Student: The target is the retrotransposon gag domain-containing protein from Didymodactylos carnosus.

Target sequence: MRTLFGASDSKLLRNISNWLTGSASDWYLQLSQAHRLPETWSQFKRLFLAHFRSPERVEALKIERSRCAQKENETAADFYQRYLGLNLEINPKSNEKQLKKYFMRKLRPALRLWVKGDPERMSIDEILKMAEKAEIELLYQRKEEVQRAMPER

Starting nanobody, numbered sequentially: QVQLVESGGGLVQPGGSLRLSCVASGFTFSEYDGLEVGWFRQAPGKEREGLSLISTGSGGSTSYSDSVKGRFTISRDNAKNTVYLQMNSLKPEDTAVYYCVAYRYSGGRWDSYWGQGTQVTVSS

Backbone model:
Amino acid sequence: MRTLFGASDSKLLRNISNWLTGSASDWYLQLSQAHRLPETWSQFKRLFLAHFRSPERVEALKIERSRCAQKENETAADFYQRYLGLNLEINPKSNEKQLKKYFMRKLRPALRLWVKGDPERMSIDEILKMAEKAEIELLYQRKEEVQRAMPER
Amino acid sequence: QVQLVESGGGLVQPGGSLRLSCVASGFTFSEYDGLEVGWFRQAPGKEREGLSLISTGSGGSTSYSDSVKGRFTISRDNAKNTVYLQMNSLKPEDTAVYYCVAYRYSGGRWDSYWGQGTQVTVSS
Repeated sequence: MRTLFGASDSKLLRNISNWLTGSASDWYLQLSQAHRLPETWSQFKRLFLAHFRSPERVEALKIERSRCAQKENETAADFYQRYLGLNLEINPKSNEKQLKKYFMRKLRPALRLWVKGDPERMSIDEILKMAEKAEIELLYQRKEEVQRAMPER
Repeated sequence: QVQLVESGGGLVQPGGSLRLSCVASGFTFSEYDGLEVGWFRQAPGKEREGLSLISTGSGGSTSYSDSVKGRFTISRDNAKNTVYLQMNSLKPEDTAVYYCVAYRYSGGRWDSYWGQGTQVTVSS
């Protein structure tokens, strides 16, 4: 139960407690008090489903995770959100260390070569910023190449 | 069966140039959007270092490591199923075995294929 018309993920997530009852409301409060609420509606939905789903679905999701890498036309930010959502549904209590390891390994090769650093010593936010910076530079270089290749008049 | 064959290595003086070629077989560059091909190198006693990658799909893009940006240029010829590395202003530090690599996106993951390598030596 929710409205998607005109609402941002942040607004929808802040107001979701108004739509929950019983054990779902208790579960939501526990996540909120532990500061474990996710950033997007898609991630919240996956976390909610993880709490109430079958073991057979978990195994299917693990197979999907093993085949989840950044696509050529997918930004690092979009990939991060997709991967985080999947990982939250599989293991809601997973820590940042596991997430960092998988995220870095699953970047597309052009970014993986340039996203440098010890994942044990970096936050996921630092890793994501590095990946996003590399993407912006690659996109900028692509636009300049297209401009130079296009004939004038 | 996917195969990559490098050529164009050799001995060159500092400041010189070389052009490496990598011919791919077992797949076609122009028919696959989830393909990134390029070059790594490994100097004696050092870890393998990525140099440049080029996407082979529509709108393809290039990337370069800081160590070679401005001196090396990657390009491709889809008709010949070949990727090139033009290496200019070569330095003794560029001495290494140079490897061609292809990354293919399939089943939600990137698989890698590597060539045998070609030696580049920059020495007076």

Tutor: All the structures and binding outcomes here are computed predictions, not measurements.

Student: Would Trp110Tyr strengthen the binder's grip on the target?

Tutor: No, it greatly weakens the predicted grip. In CDR3, Trp110 hydrogen-bonds to the target's Gln70 backbone and rests against its Glu72, Arg108 and Pro109. The mutant has no reliable bound structure, but tyrosine may be too small to span that patch.

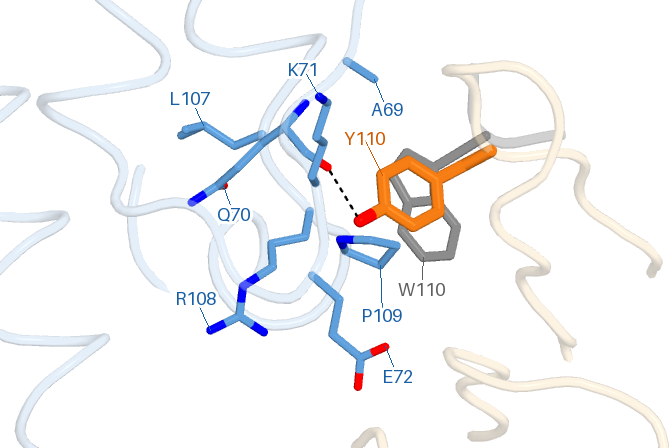
Trp110Tyr, with the old side chain gray, the new one orange, and target residues including Gln70, Glu72, Arg108 and Pro109 blue. Dashes in these pictures mark polar contacts in a single prediction; the text follows the consensus of the predictions, so the two can differ.

Student: Is the Thr62Leu mutant a stronger or weaker binder than the parent sequence?

Tutor: A stronger one, as modelled, so the mutation is carried forward. This CDR2 position trades a hydrogen bond with target Glu145 for packing against Gln141, Arg142 and Glu145. Leucine probably suits the hydrocarbon stretches of these long helix side chains, outweighing a lost bond between binder Gly59 and target Arg142.

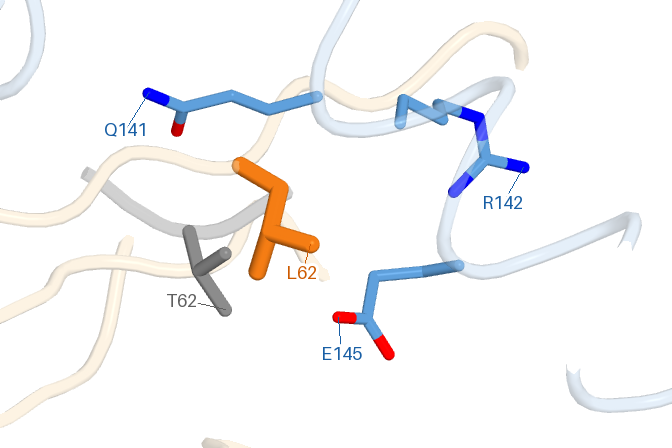
Thr62Leu beside target Gln141, Arg142 and Glu145.

Student: Where does Glu36Met belong: stronger, weaker or unchanged?

Tutor: Far weaker, by prediction. In CDR1, Glu36 forms a salt bridge with target Arg108 and a hydrogen bond to the target's Ala110 backbone. Methionine lacks the carboxylate that makes both, which may be why no credible complex emerges.

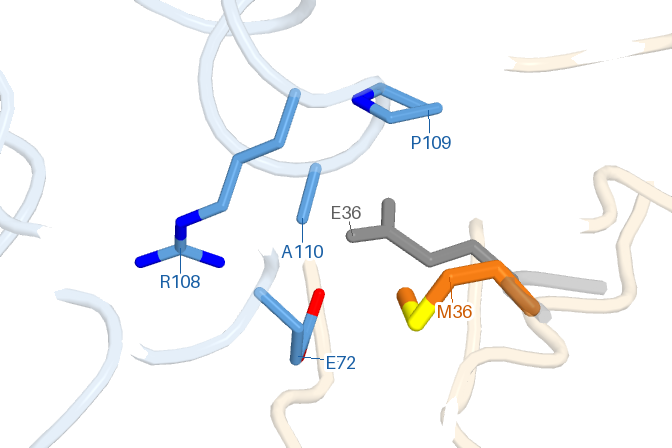
Glu36Met with target Glu72, Arg108, Pro109 and Ala110.

Student: Does Tyr105Val make a better or worse binder?

Tutor: A much worse one, computationally. Tyr105 in CDR3 lies against target Ala69 and Lys71 and hydrogen-bonds to the Ala69 backbone. The mutant's placement is uncertain, but short, branched valine probably cannot replace the ring's broad surface.

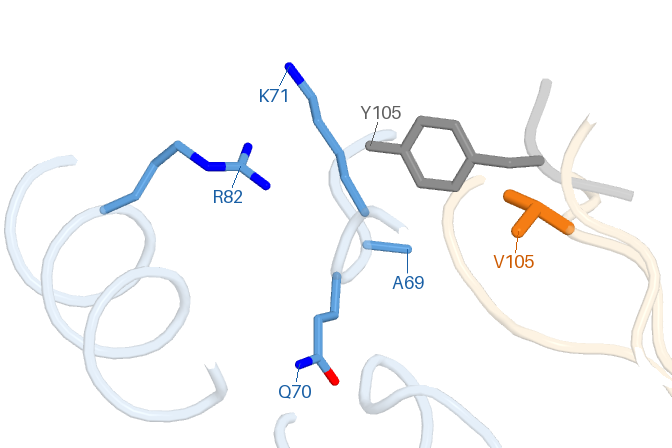
Tyr105Val with target Ala69, Gln70, Lys71 and Arg82.

Student: If we make Gly34Lys, do we lose affinity?

Tutor: Yes, predicted affinity falls sharply. Gly34 in CDR1 only grazes target Glu72. Lysine might seem a natural partner for that acid, yet the mutant finds no dependable binding position. The contacts don't explain this, though there may be too little room for a long side chain.

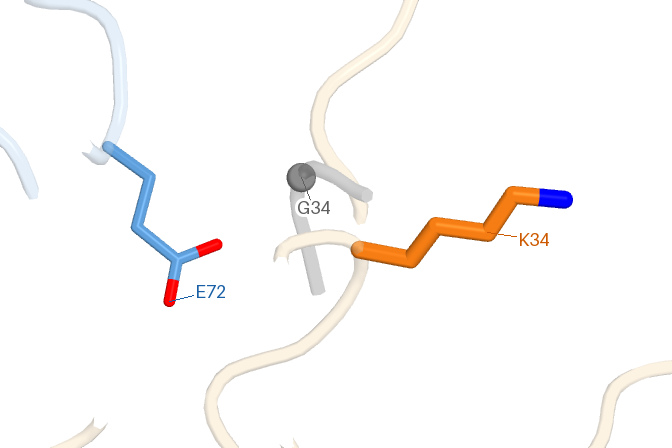
Gly34Lys near target Glu72.

Student: Would Arg109Asp tighten the grip?

Tutor: Yes, it strengthens predicted binding and joins Thr62Leu in the parent sequence. The CDR3 arginine touches target Ser66, whereas aspartate contacts target Arg67 and Ala69 and forms a salt bridge with Lys106. Binder Asp111 also pairs with target Arg67. An acid seems better matched to this positively charged patch.

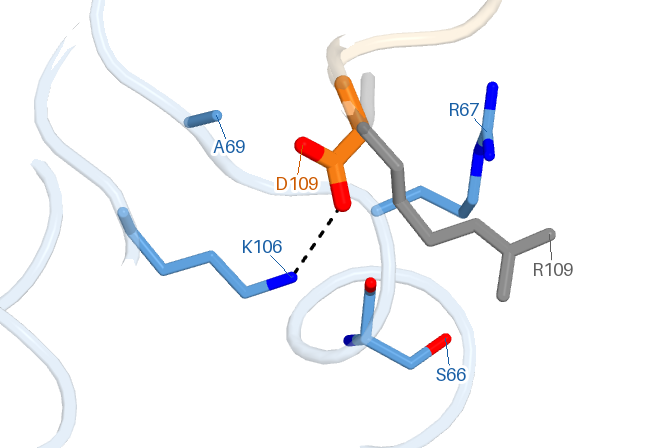
Arg109Asp among target Ser66, Arg67, Ala69 and Lys106.

Student: Which describes Tyr105Arg, stronger or weaker than this new parent?

Tutor: Much weaker, in the prediction. Arginine keeps the packing and hydrogen bond with target Ala69 but loses Lys71, plausibly because both are positive. The binder shifts, gaining bonds to target Arg105 and Lys106 while its Glu36 loses packing against target Pro109 and Ala110.

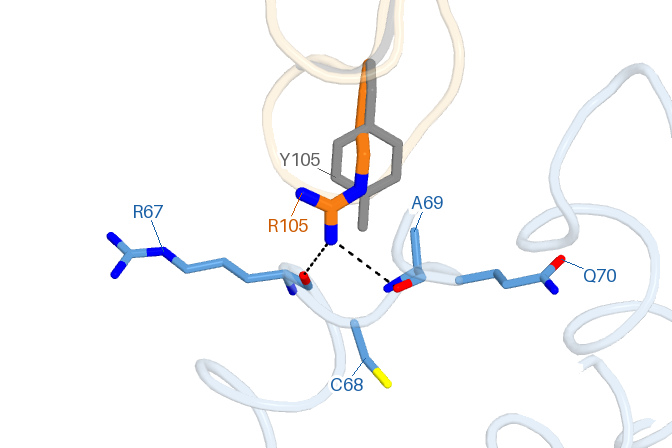
Tyr105Arg with target Arg67 through Gln70, the old binder overlaid on the new pose.

Student: How would you classify Glu36Lys: stronger, weaker or no change?

Tutor: Weaker, as computed. Lysine finds a salt bridge with target Glu72 but gives up glutamate's contacts with target Arg108, Pro109 and Ala110. Salt bridges are apparently not interchangeable here, and with the methionine result this suggests the position needs its acid.

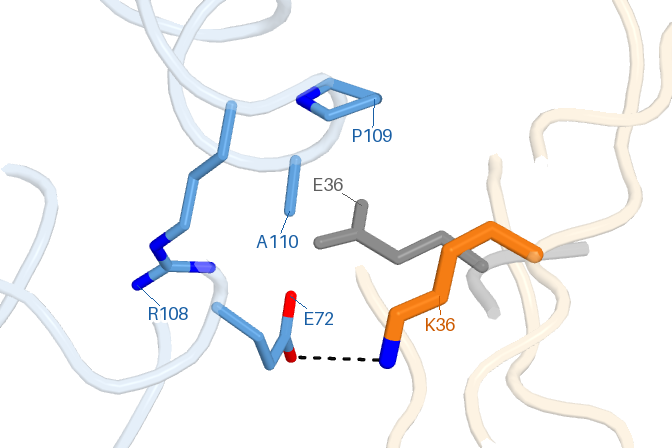
Glu36Lys with target Glu72, Arg108, Pro109 and Ala110.

Student: Is the binder better or worse with Trp110Phe?

Tutor: It is predicted to be far worse, with no trustworthy bound arrangement. Phenylalanine has no hydrogen-bond donor for the target's Gln70 backbone, and less surface for its Glu72, Arg108 and Pro109. As with tyrosine, being aromatic seems insufficient.

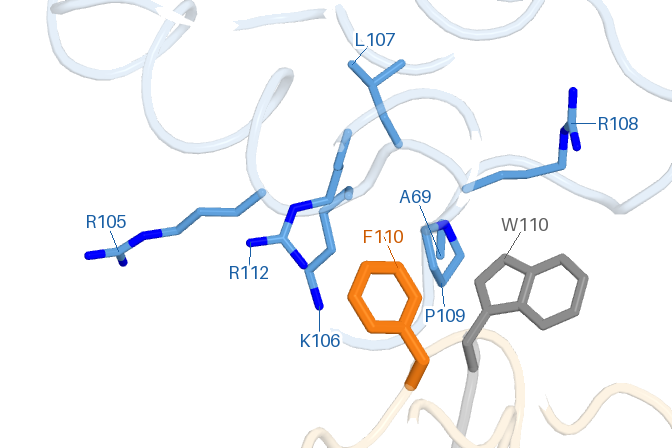
Trp110Phe with target residues including Ala69, Arg108 and Pro109.

Student: Does Gly108His cost us affinity?

Tutor: Yes, expected affinity drops steeply. Histidine keeps this CDR3 position's backbone hydrogen bond with target Ala69 and adds contact with target Arg67. However, binder Tyr105 loses its hold on Ala69, and binder Ser106 its bond to Arg67. Those losses may contribute, but the cause is uncertain.

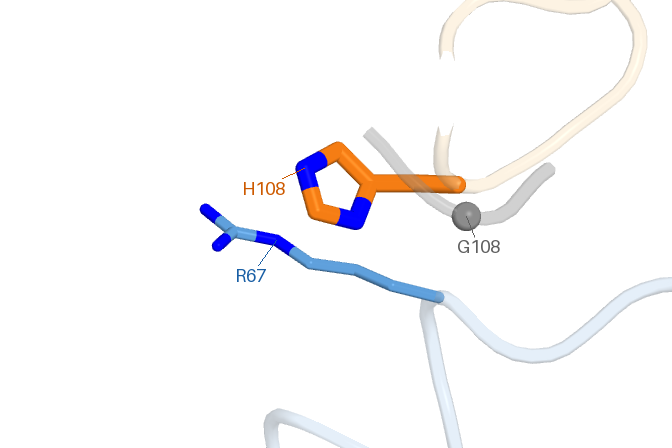
Gly108His beside target Arg67.

Student: Would Tyr103Ile strengthen binding?

Tutor: No, modelled binding is much weaker. Tyr103 in CDR3 sits against target Pro109, and aromatic faces often pair well with proline rings. The mutant cannot be placed with confidence, perhaps because branched isoleucine offers no such face.

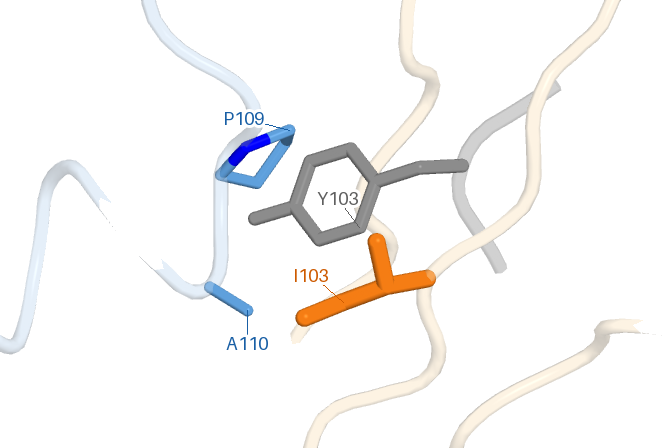
Tyr103Ile with target Pro109 and Ala110.

Student: Is Ser106Leu stronger or weaker than the parent sequence?

Tutor: Neither; it is predicted to bind equivalently, so serine stays. Both residues hydrogen-bond to target Arg67 through the CDR3 backbone, which likely makes the side chain unimportant.

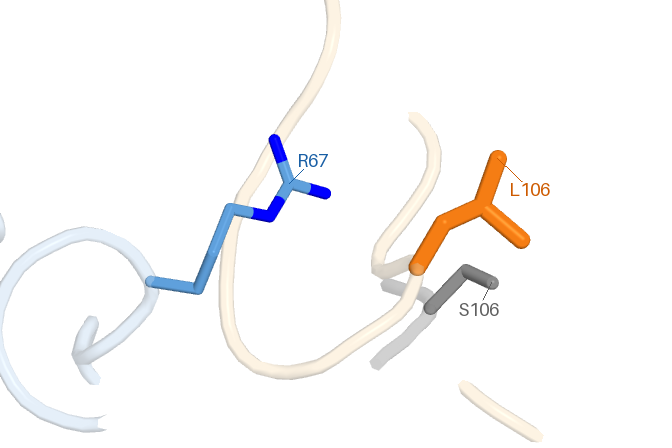
Ser106Leu beside target Arg67.

Student: Which bin takes Ser58Tyr: stronger, weaker or no change?

Tutor: No real change in predicted binding, and the mutation is not kept. Ser58 in CDR2 just brushes target Arg142, while tyrosine leans on target Asn73. That new contact appears to bring little net benefit.

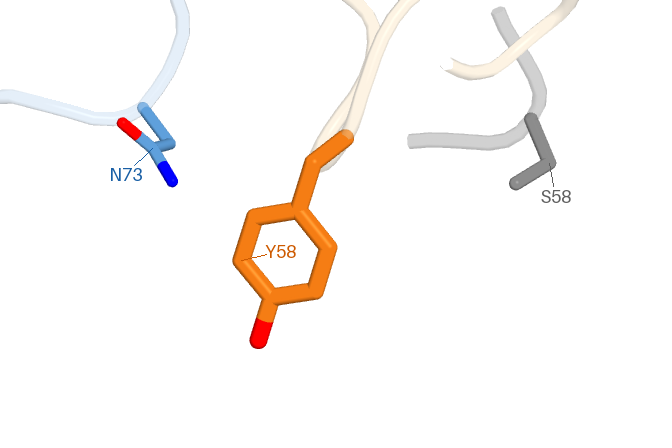
Ser58Tyr near target Asn73, the old binder overlaid on the new pose.

Student: Does Tyr105Phe give a better or worse binder?

Tutor: Neither; computed binding stays comparable, and the parent keeps tyrosine. Phenylalanine loses the hydrogen bond and packing with target Ala69 but still lies against Lys71. Set beside valine and arginine, this suggests the ring matters more than the hydroxyl.

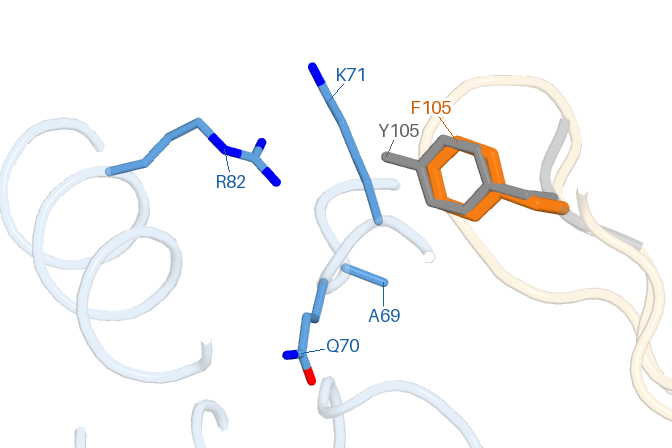
Tyr105Phe with target Ala69, Gln70, Lys71 and Arg82.

Student: If we make Tyr103Phe, do we lose affinity?

Tutor: No, predicted affinity holds about level, and the parent sequence is unchanged. Phenylalanine meets target Pro109 as tyrosine does, and binder Ser63 gains a hydrogen bond to target Trp114. Given the isoleucine result, the ring again seems to be what counts.

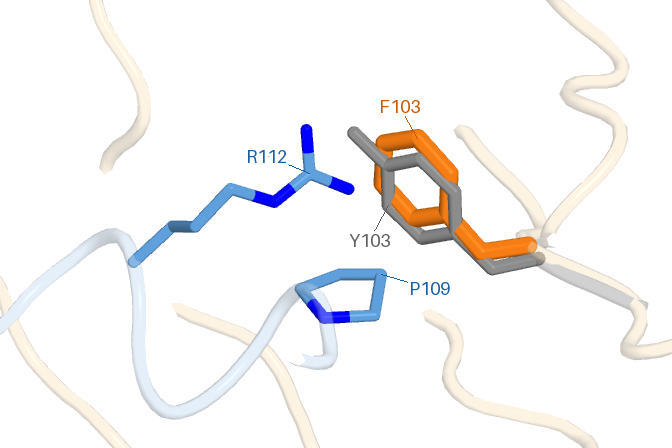
Tyr103Phe with target Pro109 and Arg112.

Student: Would Gly108Phe strengthen the grip?

Tutor: Yes, the modelled grip strengthens, and this mutant becomes the parent sequence. Phenylalanine gives up glycine's backbone bond with target Ala69 and settles against target Arg67. The binder shifts, so its Phe40 meets target Leu113, its Leu62 reaches Ala110 and its Gly60 backbone bonds to Glu145, while its Glu36 and Ser61 lose some contacts. Histidine also touches Arg67 yet fares badly, so the gain may come from the wider rearrangement.

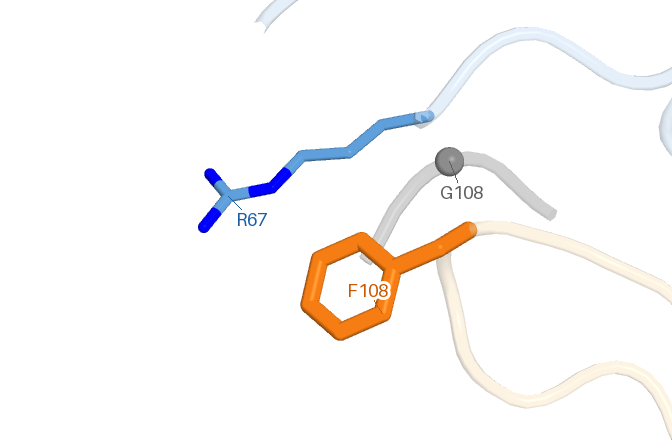
Gly108Phe beside target Arg67.

Student: Which sequence comes out best overall?

Tutor: The one combining Thr62Leu, Arg109Asp and Gly108Phe. It has a confidently modelled interface and is predicted to bind far better than the starting nanobody.

Its sequence is: QVQLVESGGGLVQPGGSLRLSCVASGFTFSEYDGLEVGWFRQAPGKEREGLSLISTGSGGSLSYSDSVKGRFTISRDNAKNTVYLQMNSLKPEDTAVYYCVAYRYSGFDWDSYWGQGTQVTVSS

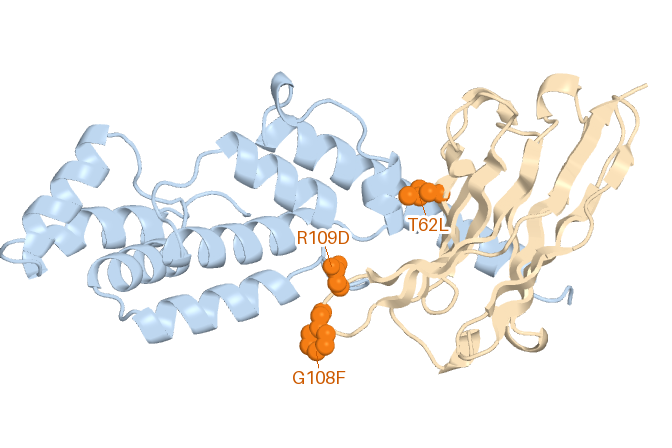
The whole final complex, with the target pale blue, the binder pale orange, and the side chains from Thr62Leu, Gly108Phe and Arg109Asp as orange spheres.

Student: So what does this target want from a binder?

Tutor: The predictions favor aromatic CDR3 side chains against the target's Arg67 to Glu72 stretch and around its Pro109. Binder position 110 wants tryptophan, while 103 and 105 accept tyrosine or phenylalanine, and 108 does best with phenylalanine among the residues tried.

They also favor acids facing the target's basic residues, with binder Glu36 paired to target Arg108 and binder Asp109 to target Lys106. In CDR2, leucine at 62 supplies nonpolar packing, ending up against target Ala110, Trp114, Glu137 and Leu138. Framework residues Phe40 and Tyr64 cover target Leu113, though no mutant tests them. Binder positions 58 and 106 tolerate the larger residues tried without benefiting.

The predictions disfavor removing or reversing the binder's charge at 36, shrinking Trp110 to a single ring, giving up the aromatic ring at 103 or 105, and placing lysine at 34 or histidine at 108.